User: The target is TAC, a phage tail assembly chaperone protein from Lactobacillaceae.

Target sequence: MSKVLGFKSFTLPINGKDEKFSFNMRFSELLDEFVKGTNNGITFEVGLKMVMSKLIMEESPIALRDILLVANHAVGGKLTVKTLNDYFEEDGTDLDALSQMVITNLEETRFTSKVVAAVQKQAAAQ

Starting minibinder, 92 residues: SEIVEAARRGGLTPQEKREGIENLTSNAGQAIPLIRHARASIARHARQFRAGEISREEYRRLAGGDARNLRRLLRHLRRILRDLAIVIAAPN

Predicted structure:
């Protein structure tokens, strides 16, 4: 990219590499496309809420995987579903710790923080 | 890393340096809980084995996975800290 520093990003050591992830504007665009491909006619905010609910309330490893995949592609990464599935299936991988790290990053991101807070409030209320 | 490559080629503006330090510091901070969880997992599996809750074969598999994960995370943190040092030292 023409500027070295884009939006805030984080890394995870996957398959011997420091894979990069970001919840930037491109992430929002790609997630919107992903959600609309499976749920026609919904808004980005509603779609993000559905995915966050699956992550937080259902503890879905598939939701976690899809969020990471989209965030990697948002920064030009080439992770595949297979590579992430393999990473998740490794005996030492702690999905709860990864989920919490992802949630924390989404809470700190201006494009997603309000939706994440709303879902967390709903989860706390039962 | 993109920011490290830029630092080596021609330096960073003061803003680029600040943003890089903040991001790398945040990434280091995020790696630490993952390492803590990996160490807790090692301790938990050892306790389960001593209590007879898992077999020796199952313990070897789980402990092997824990060790690989911990080594991976420690190497990852070391790379982040190395990159942070490079960015801090970059000319303006």
């Amino acid at each position: 990219m023409s500027k070295v520093l884009g939006f805030k990003s984080f890394t995870l050591p996957i398959n011997g590499k420091d894979e990069k992830f970001s919840f930037n504007m491109r992430f929002s665009e790609l997630l919107d496309e992903f959600v609309k491909g499976t749920n026609n006619g919904i808004t980005f905010e509603v779609g993000l809420k559905m995915v966050m609910s699956k992550l937080i309330m259902e503890e879905s490893p598939i939701a976690l995987r899809d969020i990471l995949l989209v965030a990697n592609h948002a920064v030009g990464g080439k992770l595949t579903v297979k590579t992430l599935n393999d990473y998740f299936e490794e005996d030492g991988t702690d999905l709860d710790a990864l989920s919490q790290m992802v949630i924390t990053n989404l809470e700190e991101t201006r494009f997603t923080s309000k939706v994440v807070a709303a879902v967390q409030k709903q989860a706390a209320a039962q | 890393s993109e920011i490290v490559e830029a630092a080596r080629r021609g330096g960073l503006t003061p803003q680029e340096k600040r943003e890089g330090i903040e991001n790398l510091t945040s990434n280091a901070g995020q790696a630490i809980p993952l390492i803590r969880h990996a160490r807790a997992s090692i301790a938990r599996h050892a306790r389960q084995f001593r209590a007879g809750e898992i077999s020796r074969e199952e313990y070897r598999r789980l402990a092997g996975g824990d060790a690989r994960n911990l080594r991976r995370l420690l190497r990852h943190l070391r790379r982040i800290l190395r990159d942070l040092a490079i960015v801090i030292a970059a000319p303006n």

Where does the binder sit?

Reply: Its helix 2 lies against the target strand around Ser9 and Phe10 and the target helix bearing Ala97, Met101 and Asn105. Its helix 3 covers target Thr11, Pro13, Asp18 and an acidic loop around Asp91. Structures and outcomes here are computed, not measured, with each effect drawn from a comparison of predicted interfaces. Each trial modifies the baseline, the best design so far.

User: In helix 2, Gln30 rests against target Met101 and hydrogen-bonds to Asn105. What does Q30E do?

Reply: It is predicted to be harmful, and no reliable pose emerges. Glutamate keeps the shape but adds charge and cannot donate a side-chain hydrogen bond, which may suit this partly nonpolar spot poorly.

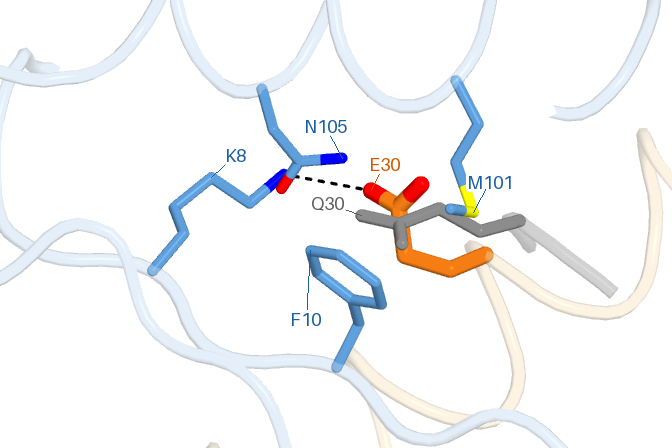
Q30E near target Phe10, Met101 and Asn105, with the old side chain gray, the new one orange and target residues blue. Here and below, any dashes link polar atoms that lie close in one sampled model; the text goes by what most predictions agree on, which may be fewer bonds.

User: What about I3R with Q30L? Ile3, in helix 1, touches target Val4 and Leu5.

Reply: The modelled interaction gets much weaker, and the binder cannot be placed with confidence. Losing either a nonpolar contact or the amide's hydrogen bonding could matter, but the trial does not separate them.

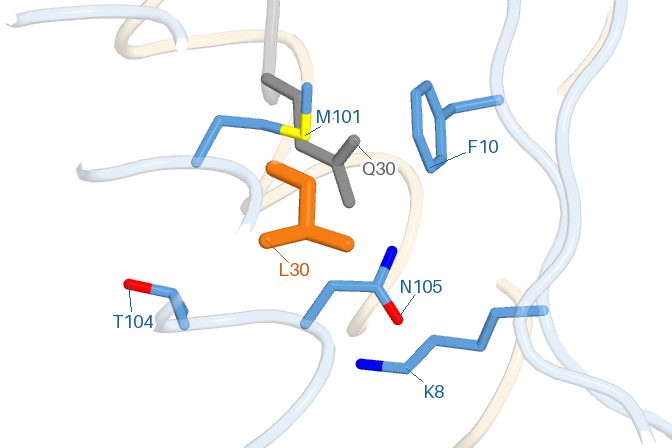
Q30L beside target Phe10, Met101 and Asn105.

User: Lys17, in helix 2, has no lasting target contact. How does K17V fare?

Reply: It is predicted to be harmless, with no gain, so the baseline stays. Valine makes no steady contact either. Elsewhere, binder Gln30 reaches target Phe10, while hydrogen bonds to target Lys8 and the Ser9 backbone disappear.

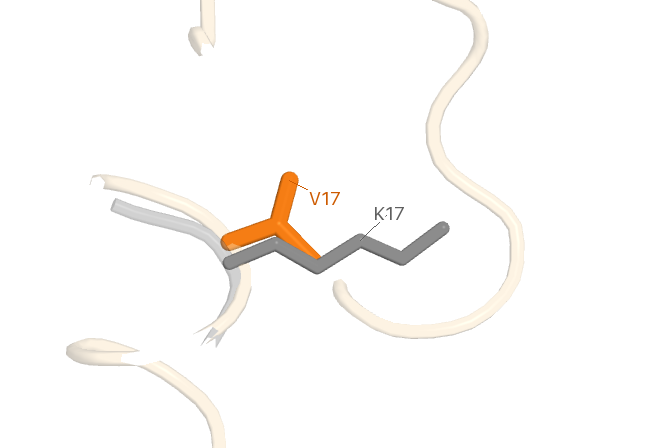
K17V, with no target residue near enough to show.

User: And D66E, where the helix 3 aspartate only grazes target Gly92?

Reply: The modelled interaction is about as strong as before, and the substitution is not kept. Glutamate has the same charge and, despite its length, still only brushes Gly92.

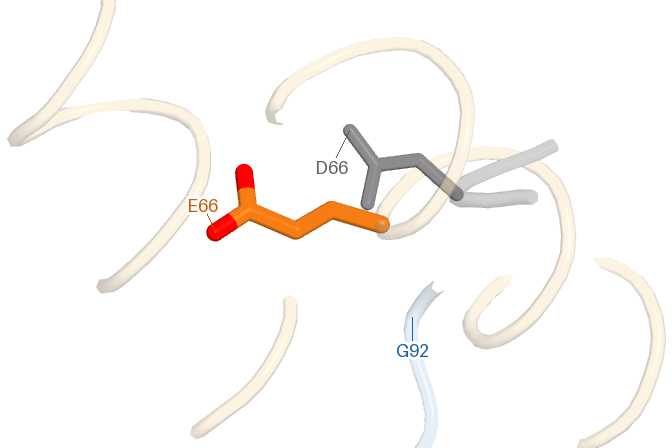
D66E next to target Gly92.

User: Glu2, in helix 1, makes glancing contact with target Val4 and Lys20. What happens with E2R?

Reply: The modelled interaction gets much stronger, and E2R enters the baseline. Arg2 itself holds no steady contact, so its surroundings do not explain the gain. The binder may settle differently: its Gln30 gains the target's Ser9 backbone and Phe10, and its Leu34 meets target Met101, while some contacts with target Val4 and Leu5 fade.

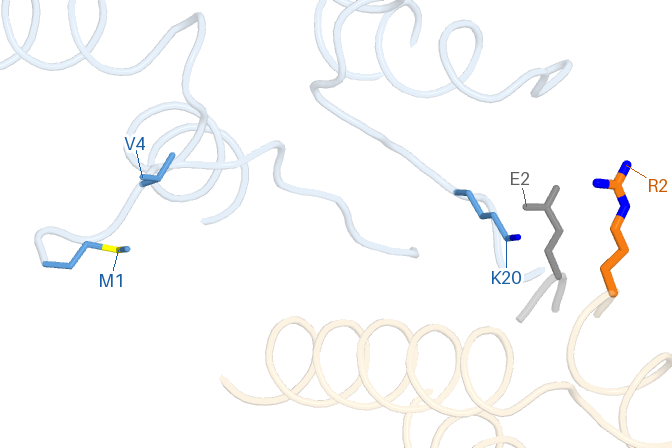
E2R with target Met1, Val4 and Lys20.

User: Binder Gln30 now touches target Phe10 and hydrogen-bonds to Asn105 and the Ser9 backbone. What does Q30G do?

Reply: It is predicted to be harmful. Glycine only skims target Phe10 and Met101. Binder Ser26 and Asn27 gain strand contacts, but these apparently cannot replace a side chain linking the target's strand and helix.

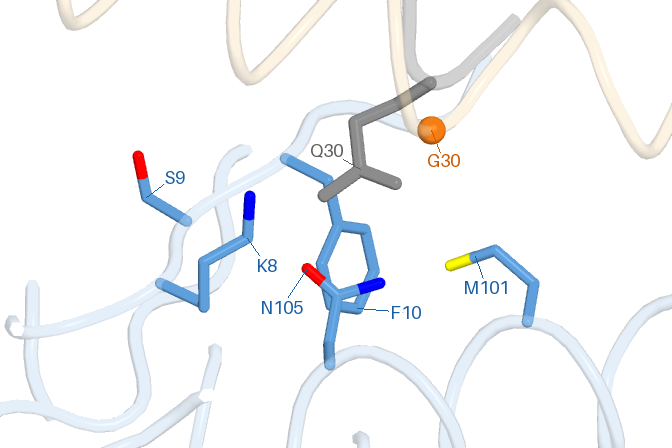
Q30G near target Ser9, Phe10, Met101 and Asn105.

User: Suppose Q30R comes with H37N, which replaces a helix 2 histidine lying against target Ala97?

Reply: The pair is predicted to be very harmful and yields no dependable pose. Arginine may be too long for the space glutamine fills, though H37N could share the blame.

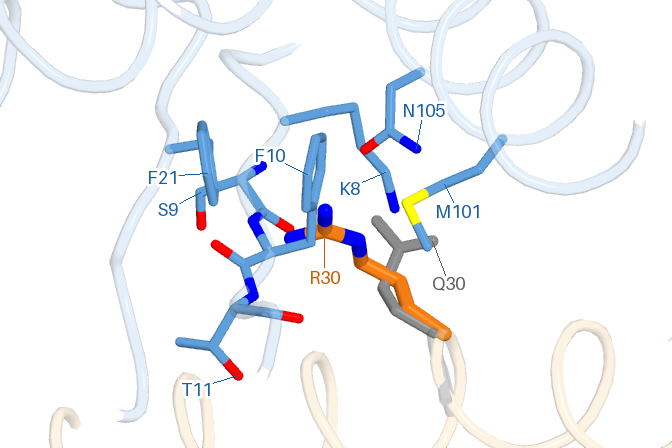
Q30R, laid onto the earlier design's pose, among target Ser9, Phe10, Met101 and Asn105.

User: In helix 3, Leu73 sits against target Pro13. How about L73K?

Reply: A much weaker modelled interaction results, with the binder's placement uncertain. Proline's ring offers a nonpolar surface, and burying a charge against it is probably costly.

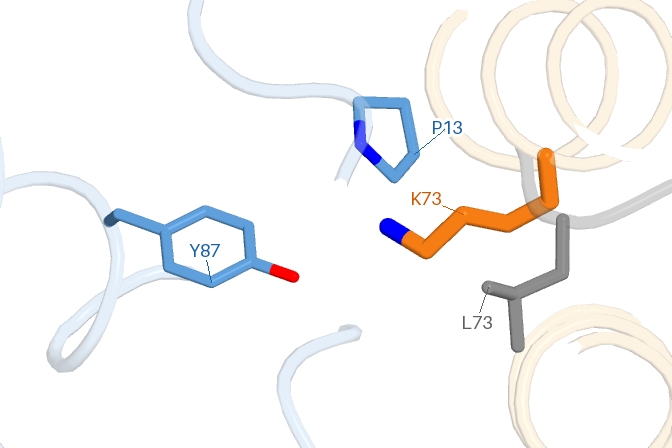
L73K beside target Pro13 and Tyr87.

User: What about Q30N with H76S? Binder Gln30 links strand and helix, while His76, in helix 3, hydrogen-bonds to target Thr11 and Asp18 and also touches Leu12 and Pro13.

Reply: Together they are predicted to be helpful, and both join the baseline. Asn30 retains glutamine's contacts and adds target Met101. Ser76 keeps hydrogen bonds to the Thr11 and Asp18 side chains without histidine's packing. Binder Asn23, Ser26 and Asn27 gain hydrogen bonds to target Ser9, although binder Arg68 loses a salt bridge to target Asp91. Shorter polar side chains may let the helices approach the strand, but neither substitution can be credited alone.

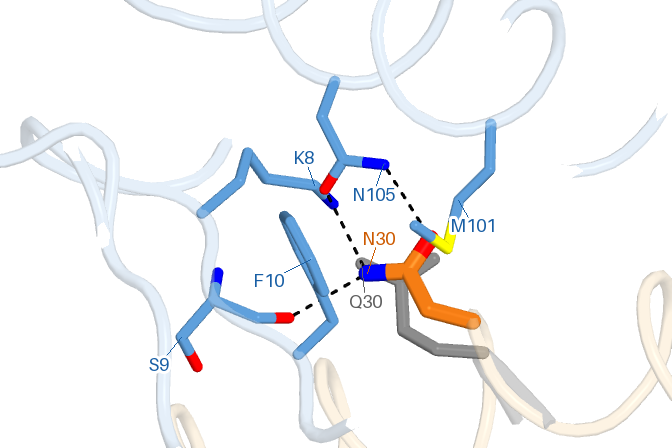
Q30N with target Ser9, Phe10, Met101 and Asn105.

User: Asn27, in helix 2, hydrogen-bonds to target Ser9 and the backbone of Phe10, and also leans on Phe10. What follows from N27T?

Reply: The modelled interaction gets weaker. Threonine keeps the Ser9 bond and touches target Phe10 and Thr11, but the backbone hydrogen bond is gone, probably because its hydroxyl lacks the amide's reach.

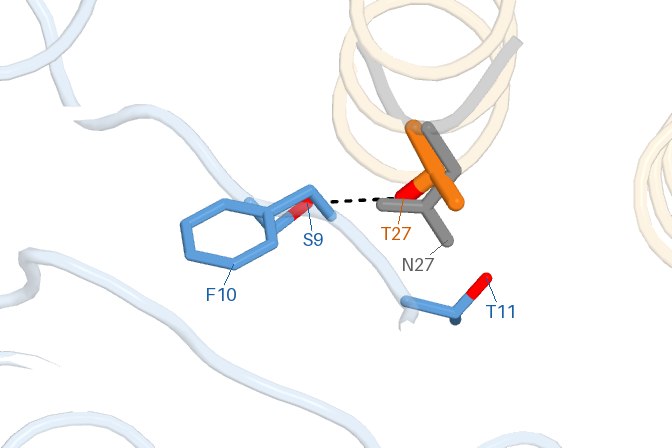
N27T against target Ser9, Phe10 and Thr11.

User: And S1G with L73F? Ser1, at the binder's tip, brushes target Lys20, while binder Leu73 covers target Pro13.

Reply: This combination is predicted to be very harmful. Gly1 has no stable contact, Phe73 still meets Pro13, and binder Leu34 loses target Leu98. The bulkier ring may shift the helices, although its effect is not isolated.

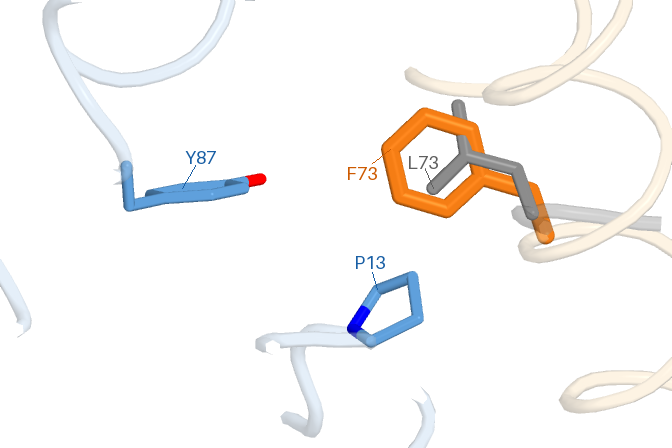
L73F near target Pro13 and Tyr87.

User: In helix 3, Arg61 forms a salt bridge with target Asp91, and Asn69 hydrogen-bonds to the target's Gly92 backbone. What do R61H and N69Y do together?

Reply: They weaken the modelled interaction. His61 offers Asp91 only a hydrogen bond. Tyr69 bonds to target Tyr87 and touches Gly92 and Thr93, but gives up the backbone bond. The new contacts seem not to repay the lost ones, and either substitution could be responsible.

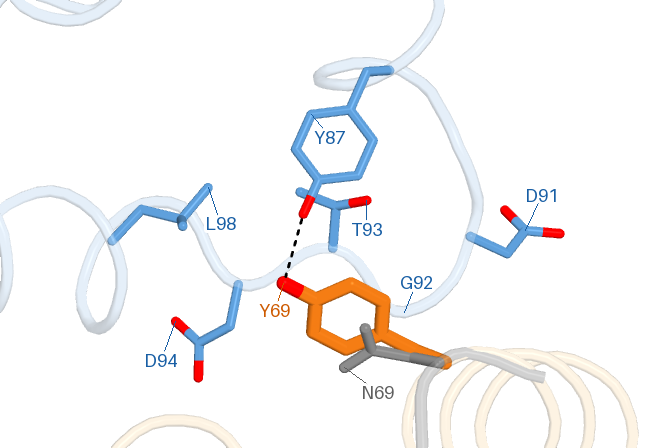
N69Y among target Tyr87, Asp91, Gly92 and Thr93.

User: Binder His37 contacts target Ala97. What is the effect of H37F?

Reply: Predicted strength hardly changes, so histidine stays. Phenylalanine touches Ala97 and also target Gln100, suggesting that either ring can cover this surface.

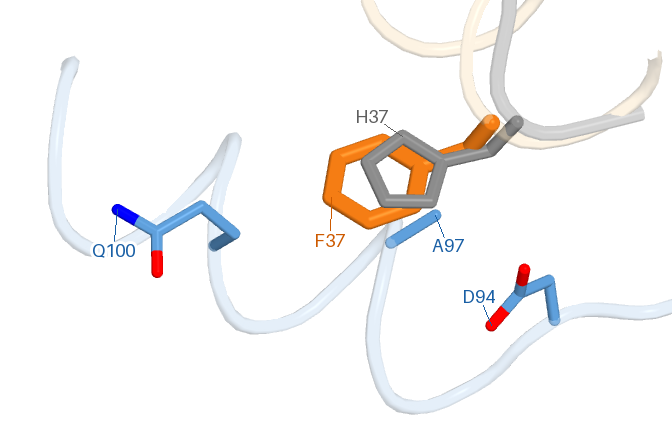
H37F beside target Asp94, Ala97 and Gln100.

User: Pro33, in helix 2, makes no consistent target contact. What about P33F?

Reply: The modelled interaction gets stronger, and P33F is carried forward. Phe33 spreads over target Ala97, Gln100 and Met101, probably burying helix surface that proline leaves open. Removing a proline may also steady the binder's helix.

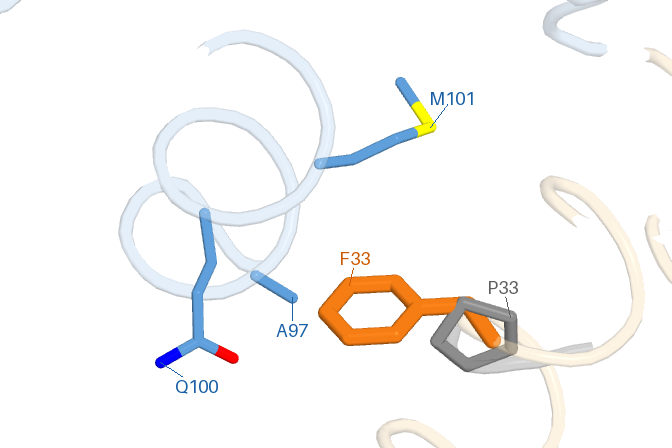
P33F with target Ala97, Gln100 and Met101.

User: Ile80, in helix 3, scarcely reaches target Thr11. How does I80N do?

Reply: It is predicted to be harmless but no improvement, and is not adopted. Asn80 hydrogen-bonds to Thr11, perhaps merely replacing a bond to water at the interface's edge.

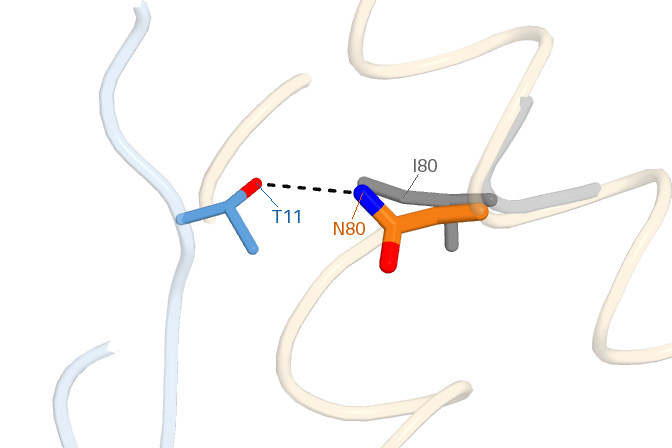
I80N next to target Thr11.

User: What does R61K do, given that the binder's arginine pairs with target Asp91?

Reply: The modelled interaction holds level, and the baseline keeps arginine. Lysine preserves both the packing and the salt bridge, so positive charge appears to be what counts here.

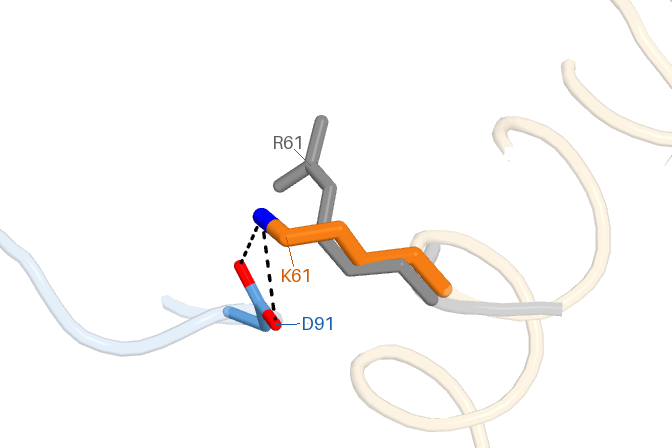
R61K facing target Asp91.

User: And L73I with S76R? Binder Leu73 touches target Pro13, and binder Ser76 bonds to target Thr11 and Asp18.

Reply: The modelled interaction gets far weaker, leaving no trustworthy pose. Isoleucine's branching may fit Pro13 poorly, or arginine may crowd the strand despite the nearby aspartate. The trial cannot tell which.

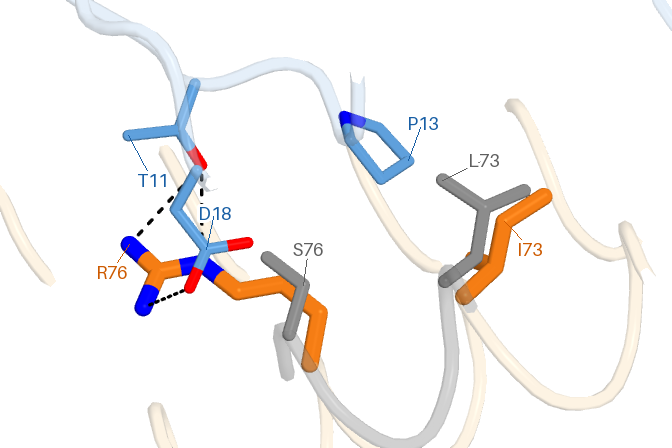
S76R and L73I near target Thr11, Pro13 and Asp18.

User: Which design is best overall?

Reply: The one carrying E2R, Q30N, P33F and H76S. Its interface is confidently modelled, and its predicted interaction is much stronger than the starting design's.

Final sequence: SRIVEAARRGGLTPQEKREGIENLTSNAGNAIFLIRHARASIARHARQFRAGEISREEYRRLAGGDARNLRRLLRSLRRILRDLAIVIAAPN

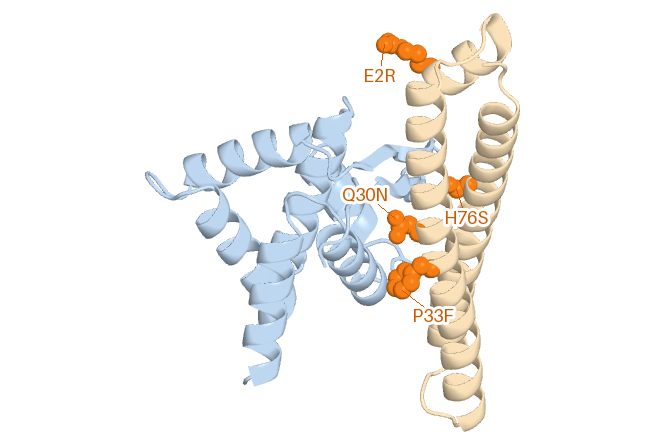
The final complex, with the target pale blue, the binder pale orange and side chains that differ from the start as orange spheres.

User: What does this target want from a binder?

Reply: In helix 2, the predictions favor neutral amides at positions 27 and 30, bonding to the target's backbone at Phe10 and Ser9, with position 30 also reaching target Asn105. Beside them, binder Phe33, Leu34 and a ring at 37 cover the target helix around Ala97. In helix 3, they favor leucine at 73 on target Pro13, a hydrogen-bonding residue such as serine at 76, asparagine at 69 and a positive charge at 61. Binder Arg72 and Arg79 pair with target Glu90 and Asp18, though neither is varied. Arginine at binder position 2 is strongly favored over glutamate, apparently indirectly.

The predictions disfavor glutamate or glycine at 30, threonine at 27 and lysine at 73. Leucine or arginine at 30, phenylalanine or isoleucine at 73, arginine at 76, and histidine at 61 with tyrosine at 69 also look risky, but that evidence comes only from paired substitutions.